# Recognizing a helical surface on ribosomal protein S23

A helical surface that mixes leucines and tyrosines with lysines, arginines and glutamates poses a double problem for a binder. Its nonpolar atoms can be covered, but the charged groups between them are costly to strip of water unless they receive new partners. The site studied here, on 30S ribosomal protein S23 from Bacteroidota, was such a surface.

Target sequence: MAIKNFEELEIWKEARELAKVVRELTKEGDFKTDYRFSNQMNAAAGSVMDNIAEGFDRDGNKEFIQFLYIAKGSNGELRAQSYRAYDAQFIAEEVFENLLLRTASLKYKLNRLITYLKSSEYKGNKYAERK

Starting minibinder, 77 residues: MTLAEFVEKLVKKFDKAEREGDVEGAGAYLYAMIEFARGMGYDTDEVNAIRSLDDHDDSLTLAEIRAQLEKFRELIQ

Folding the sequences together gives this model.
Amino acid sequence: MAIKNFEELEIWKEARELAKVVRELTKEGDFKTDYRFSNQMNAAAGSVMDNIAEGFDRDGNKEFIQFLYIAKGSNGELRAQSYRAYDAQFIAEEVFENLLLRTASLKYKLNRLITYLKSSEYKGNKYAERK
Amino acid sequence: MTLAEFVEKLVKKFDKAEREGDVEGAGAYLYAMIEFARGMGYDTDEVNAIRSLDDHDDSLTLAEIRAQLEKFRELIQ
């Protein structure tokens, strides 16, 4: 079946939930007083969502792949920032582990989609959800 | 948190994904366990071999992914 809108993409939904988590974390405690870091972390989380959406709407597998690589990079940045937040004692261990899980899941699923699109680009197919 | 504790938490999520027939979800939980293990010093040839090709292989069955999980758990004990 073909996916028509980026909101239907599982990776976008996961990125949205991750961005919500990051937004709430940066509003609390000592984290909210570190304005520059809070903004950096929220920017990275937003960038994952935004690049998935933009790539999807560009109507070409090659362009989608390029934006997915950008999203993957932002997801990696966010994973590194999760360590920084934990080391600064801004987040509890359970929150930190959840962020590691979420960023790993996104990386895995982004990698799989990129691989699928590269194969489909060779054959001329457009993206379709595999389930 | 120890590696063992993290893995046991994710195994519960893996089991749920497996029950639901969610192949991609099960794979993602295994991948997360392996990445966490690598960060804790289990960046060994044996551990890396489990997922070196699986990041890009969408033909794996739930049974194959389950077998990889059991192998991983054995390696980190």

All structures were computed, so every effect on binding is a prediction and not a measurement. Each variant was compared with the parent sequence, meaning the best design up to that point. At the start, the binder's N-terminus and first helix met the target around E93, E97 and L101, while its second helix ran along the target from L100 to R112.

## A28->G / D57->K

The pair A28->G / D57->K was predicted to be deleterious. Binder A28, in the second helix, had rested against target S105 and Y108, whereas loop residue D57 had no lasting contact. The variant could not be placed reliably on the target. Glycine removes a packing methyl group and tends to destabilize helices, but its effect was not separated from that of the charge reversal.

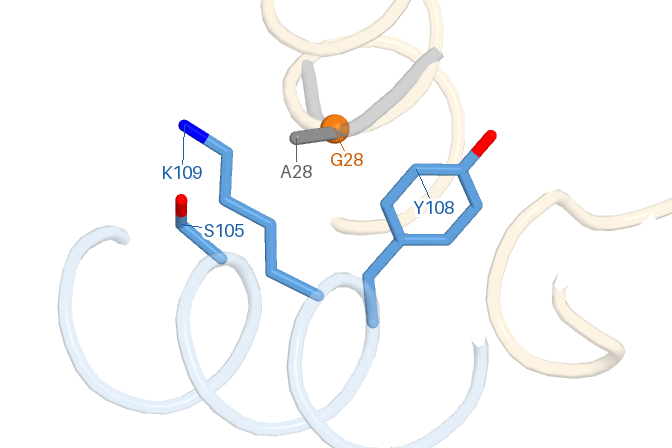
A28->G overlaid on the parent's pose, with the old side chain in gray, the new residue in orange and target S105, Y108 and K109 in blue. Here and below, any dashes link polar atoms that lie close in one sampled model; some don't hold up in repeat predictions, and the text doesn't count them.

## M1->H / G27->I

The variant M1->H / G27->I scored below the parent sequence. Binder M1 had lain against target E93 and E97, with a backbone hydrogen bond to E93, and binder G27 had only grazed target Y108. No convincing bound arrangement emerged, and either edit could have been responsible.

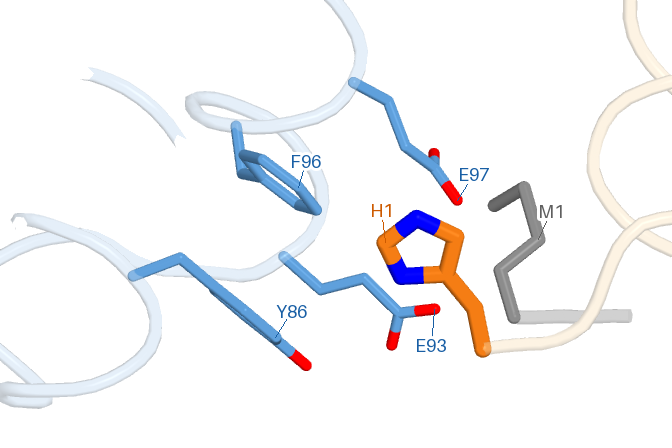
M1->H beside target Y86, E93, F96 and E97.

## G27->I

On its own, G27->I was disfavored by the calculation. The binding mode again became uncertain, even with M1 intact. Since glycine already reached the edge of target Y108, there may have been no room for a branched side chain.

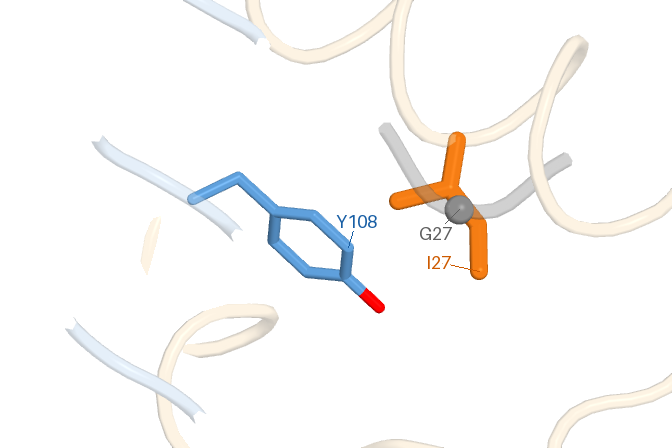
G27->I with target Y108.

## A28->F

A28->F was predicted to be neutral and was not retained. Phenylalanine kept alanine's contacts with target S105 and Y108 and added A104. Binder E24 gained a backbone hydrogen bond with target Y108 but stopped packing against K109, binder Y29 left target L101, and binder E5 approached the like-charged target E93. These gains and losses may have cancelled.

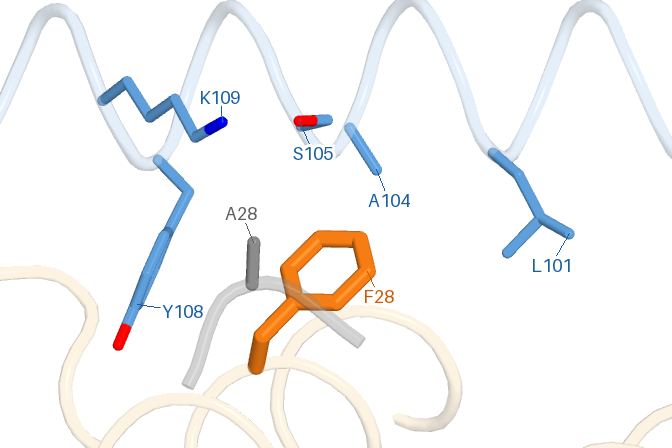
A28->F among target L101, A104, S105, Y108 and K109.

## Y29->F

Y29->F scored level with the parent sequence, which stayed unchanged. Both rings lay against target L101, suggesting that the tyrosine hydroxyl contributed little to this nonpolar contact. Binder M1 lost its packing with target E93 at no evident net cost.

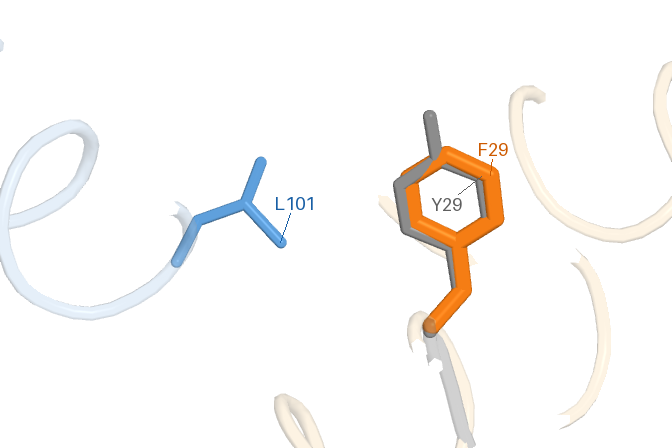
Y29->F next to target L101.

## Y31->Q / F36->L

Y31->Q / F36->L came out behind in the prediction. Binder Y31 had spanned target A104, K107 and Y108, and binder F36 had covered target L100. The variant had no dependable placement. Replacing both rings with smaller groups probably reduced the surface available for packing, although the cost could not be divided between them.

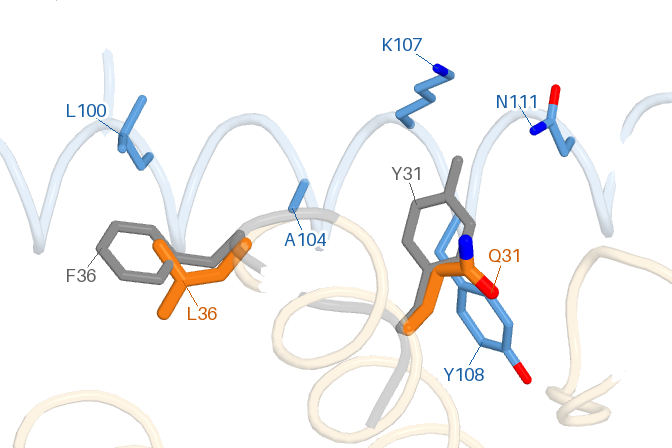
Y31->Q / F36->L overlaid on the parent's pose, with target L100, A104, K107, Y108 and N111.

## G27->F

With G27->F, the modelled interface deteriorated. An aromatic ring might in principle have turned glycine's glancing contact with target Y108 into stacking, but no well-defined complex resulted. As with isoleucine, crowding was a plausible cause.

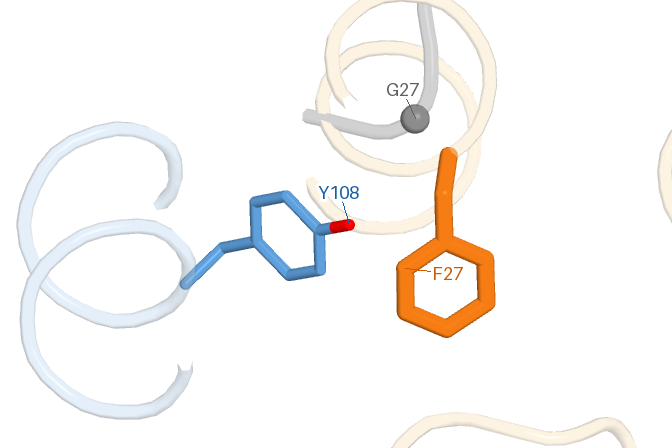
G27->F beside target Y108.

## M1->F / Y31->E

The calculation disfavored M1->F / Y31->E. Binder M1 had met target E93 and E97, and binder Y31 had covered target A104, K107 and Y108. The variant's pose was too uncertain to assign new contacts. Glutamate could conceivably pair with K107, but it lacks tyrosine's broad face, and the edit at M1 may also have contributed.

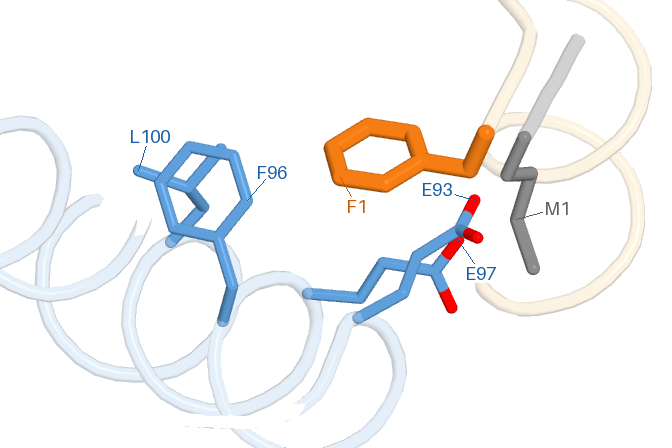
M1->F near target E93, F96, E97 and L100.

## D58->L

D58->L scored far above the parent sequence and was carried forward. Aspartate in this binder loop had scarcely reached target R112, whereas leucine nestled against R112, T115 and Y116. An acid may seem the natural partner for arginine, but arginine also has a hydrocarbon stem. Together with the threonine methyl and the tyrosine ring, that stem probably offered a surface better suited to leucine.

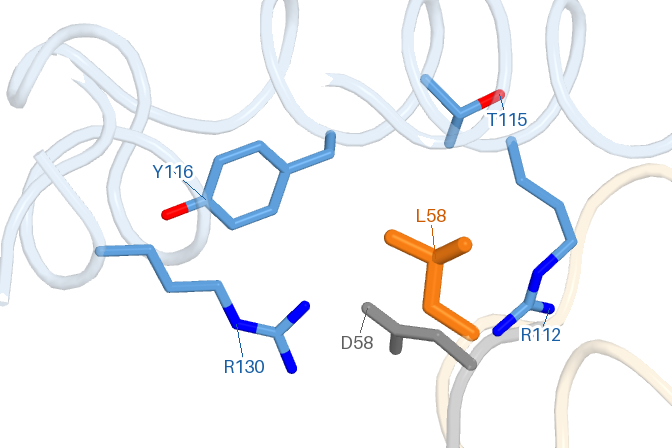
D58->L with target R112, T115, Y116 and R130.

## E24->Y

E24->Y was predicted to be strongly deleterious relative to the new parent sequence. Binder E24 had lain against target K109 and R112 and formed a salt bridge with the latter. With tyrosine, no trustworthy pose was found. Loss of the negative charge beside two basic residues was a likely cause, though the added bulk may also have mattered.

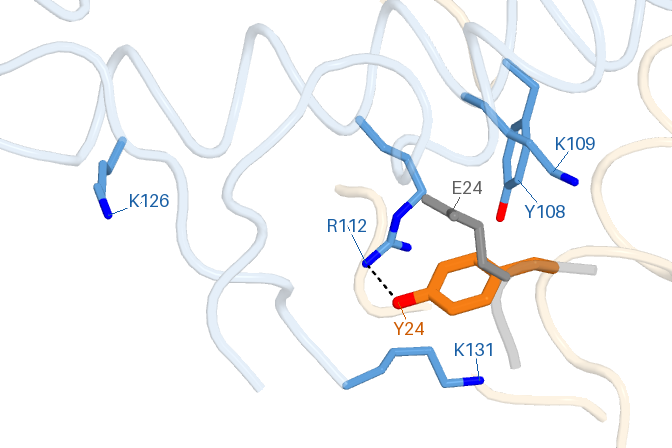
E24->Y amid target Y108, K109, R112, K126 and K131.

## G27->S

G27->S came out far behind in the prediction. Glycine had just brushed target Y108, and even a side chain as small as serine left the binder's placement unresolved. Aliphatic, aromatic and small polar replacements had now all been disfavored, which suggested that the helices approached too closely here to admit a side chain.

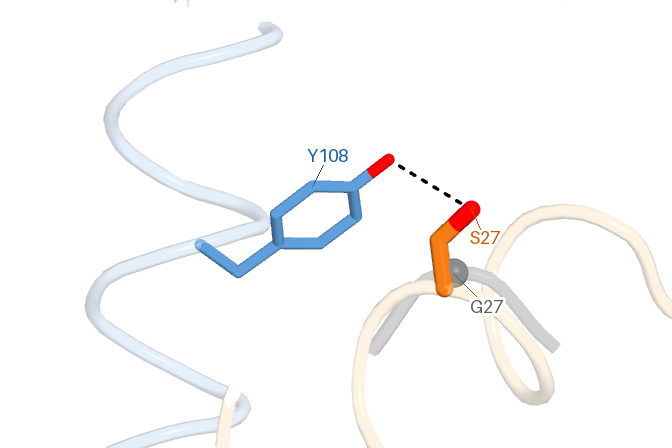
G27->S alongside target Y108.

## Y31->V

The modelled interface deteriorated sharply with Y31->V. Tyrosine had reached across target A104, K107 and Y108, while the valine variant settled into no clear binding mode. This single edit showed that position 31 mattered in its own right. Valine, like glutamine and glutamate, presumably could not reproduce the ring's flat packing surface.

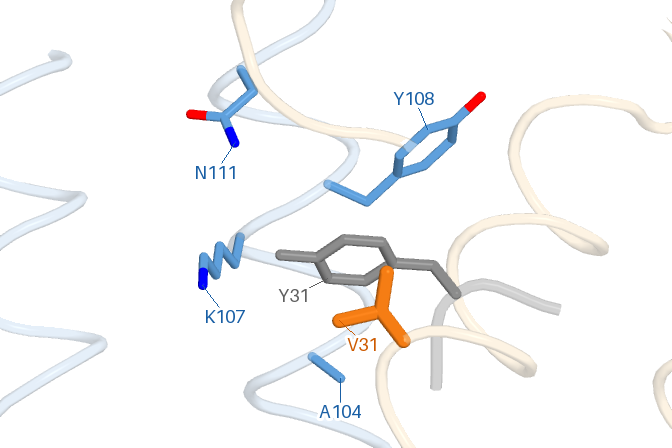
Y31->V with target A104, K107, Y108 and N111.

## D54->L

D54->L was strongly favored by the calculation and joined D58->L in the parent sequence. Aspartate in the binder's third helix had made no persistent contact. Leucine packed against target Y108 and made a backbone hydrogen bond with target R112.

The second helix adjusted too. Binder Y31 gave up target A104 and gained a hydrogen bond to N111, while binder E35 met target A104 and formed a salt bridge with K107. The benefit may therefore have combined nonpolar burial with better seating of the binder. Binder E24 lost its salt bridge to target R112, so that particular pairing appeared dispensable.

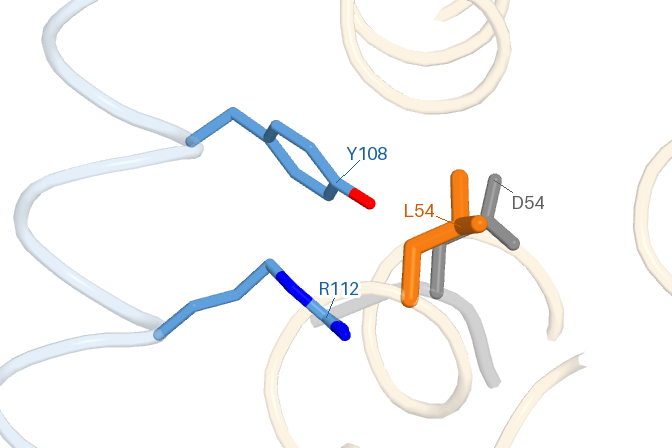
D54->L beside target Y108 and R112.

## A28->I / G39->E

A28->I / G39->E was predicted to be beneficial, and both edits were kept. Binder I28 touched target S105 and Y108, as alanine had. Binder G39 had lacked a stable partner, but E39 formed a salt bridge with target R79 and both hydrogen-bonded to and lay against target Y83.

Binder F36 also reached Y83, binder E35 shifted its packing from target A104 to K107, and binder E5 drew near the like-charged target E93. The new polar contacts offered a reasonable explanation for the gain, but neither edit was tested alone.

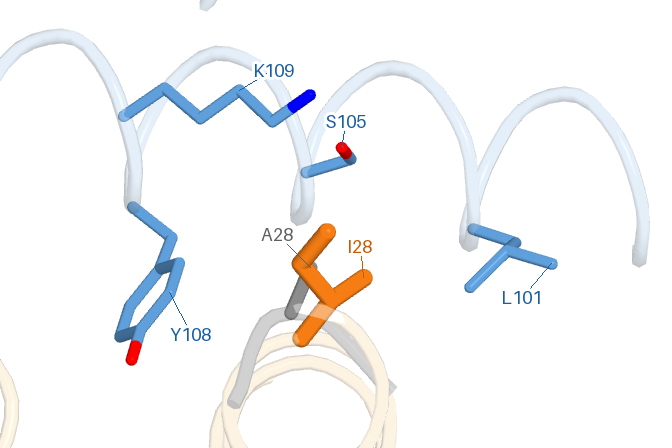
A28->I among target L101, S105, Y108 and K109.

## D55->E

D55->E was neutral in the prediction and was not adopted. Either acid in the binder's third helix touched and hydrogen-bonded to target N111, with a backbone hydrogen bond to target T115. Binder Y31 regained target A104, but the extra methylene brought no apparent advantage.

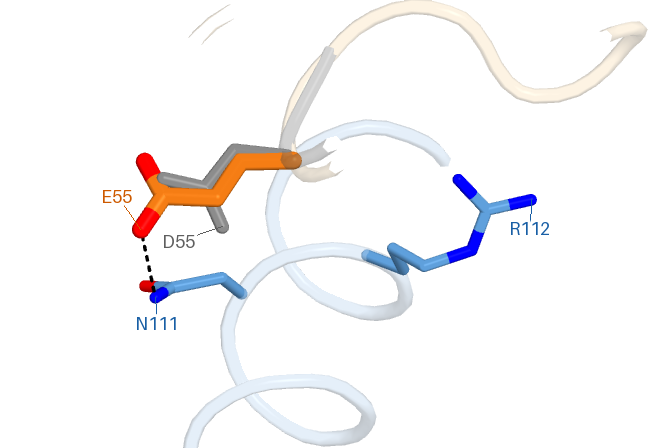
D55->E near target N111 and R112.

## D55->E / D57->N

D55->E / D57->N scored about the same as the parent sequence, which was retained. Binder E55 preserved aspartate's contacts, and binder Y31 again reached target A104. Binder N57 kept the backbone hydrogen bond that D57 had made with target R112, consistent with an interaction that needed no negative charge.

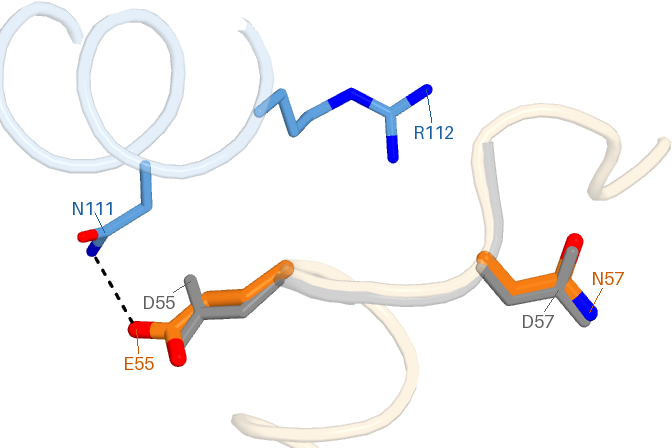
D55->E / D57->N with target N111 and R112.

## A28->I / G39->E / D54->L / D58->L

The best design carried these four edits. It scored far above the starting sequence, and its interface was predicted with confidence.

Final sequence: MTLAEFVEKLVKKFDKAEREGDVEGAGIYLYAMIEFAREMGYDTDEVNAIRSLLDHDLSLTLAEIRAQLEKFRELIQ

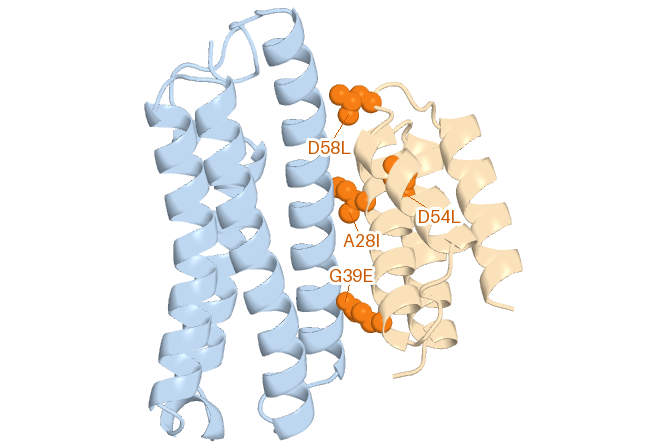
The final complex, with the target in pale blue, the binder in pale orange and the side chains that differ from the start as orange spheres.

## What the target asked of a binder

The predictions most clearly favored leucine over aspartate at binder positions 54 and 58. L58 covered target R112, T115 and Y116, while L54, which had at first packed against target Y108, retained only its backbone hydrogen bond with R112 in the final model. Along the second helix, they favored glycine at 27 and tyrosine at 31, both beside target Y108. Position 28 accommodated alanine, phenylalanine or isoleucine, and position 29 accepted either ring tested against target L101. Binder M1, F6 and F36 extended the packing over target F96, E97 and L100.

Around this core, the favored design matched binder acids to target bases: E24 with K109, E35 with K107 and E39 with R79. Binder K9 paired with target E97, and either acid served at binder position 55 against target N111.

The calculations argued against adding a side chain at 27, removing the ring at 31 or exchanging the acid at 24 for tyrosine. Overall, they favored a binder that left room for target Y108, covered the nonpolar parts of the surrounding side chains and placed acids where they could reach a partner.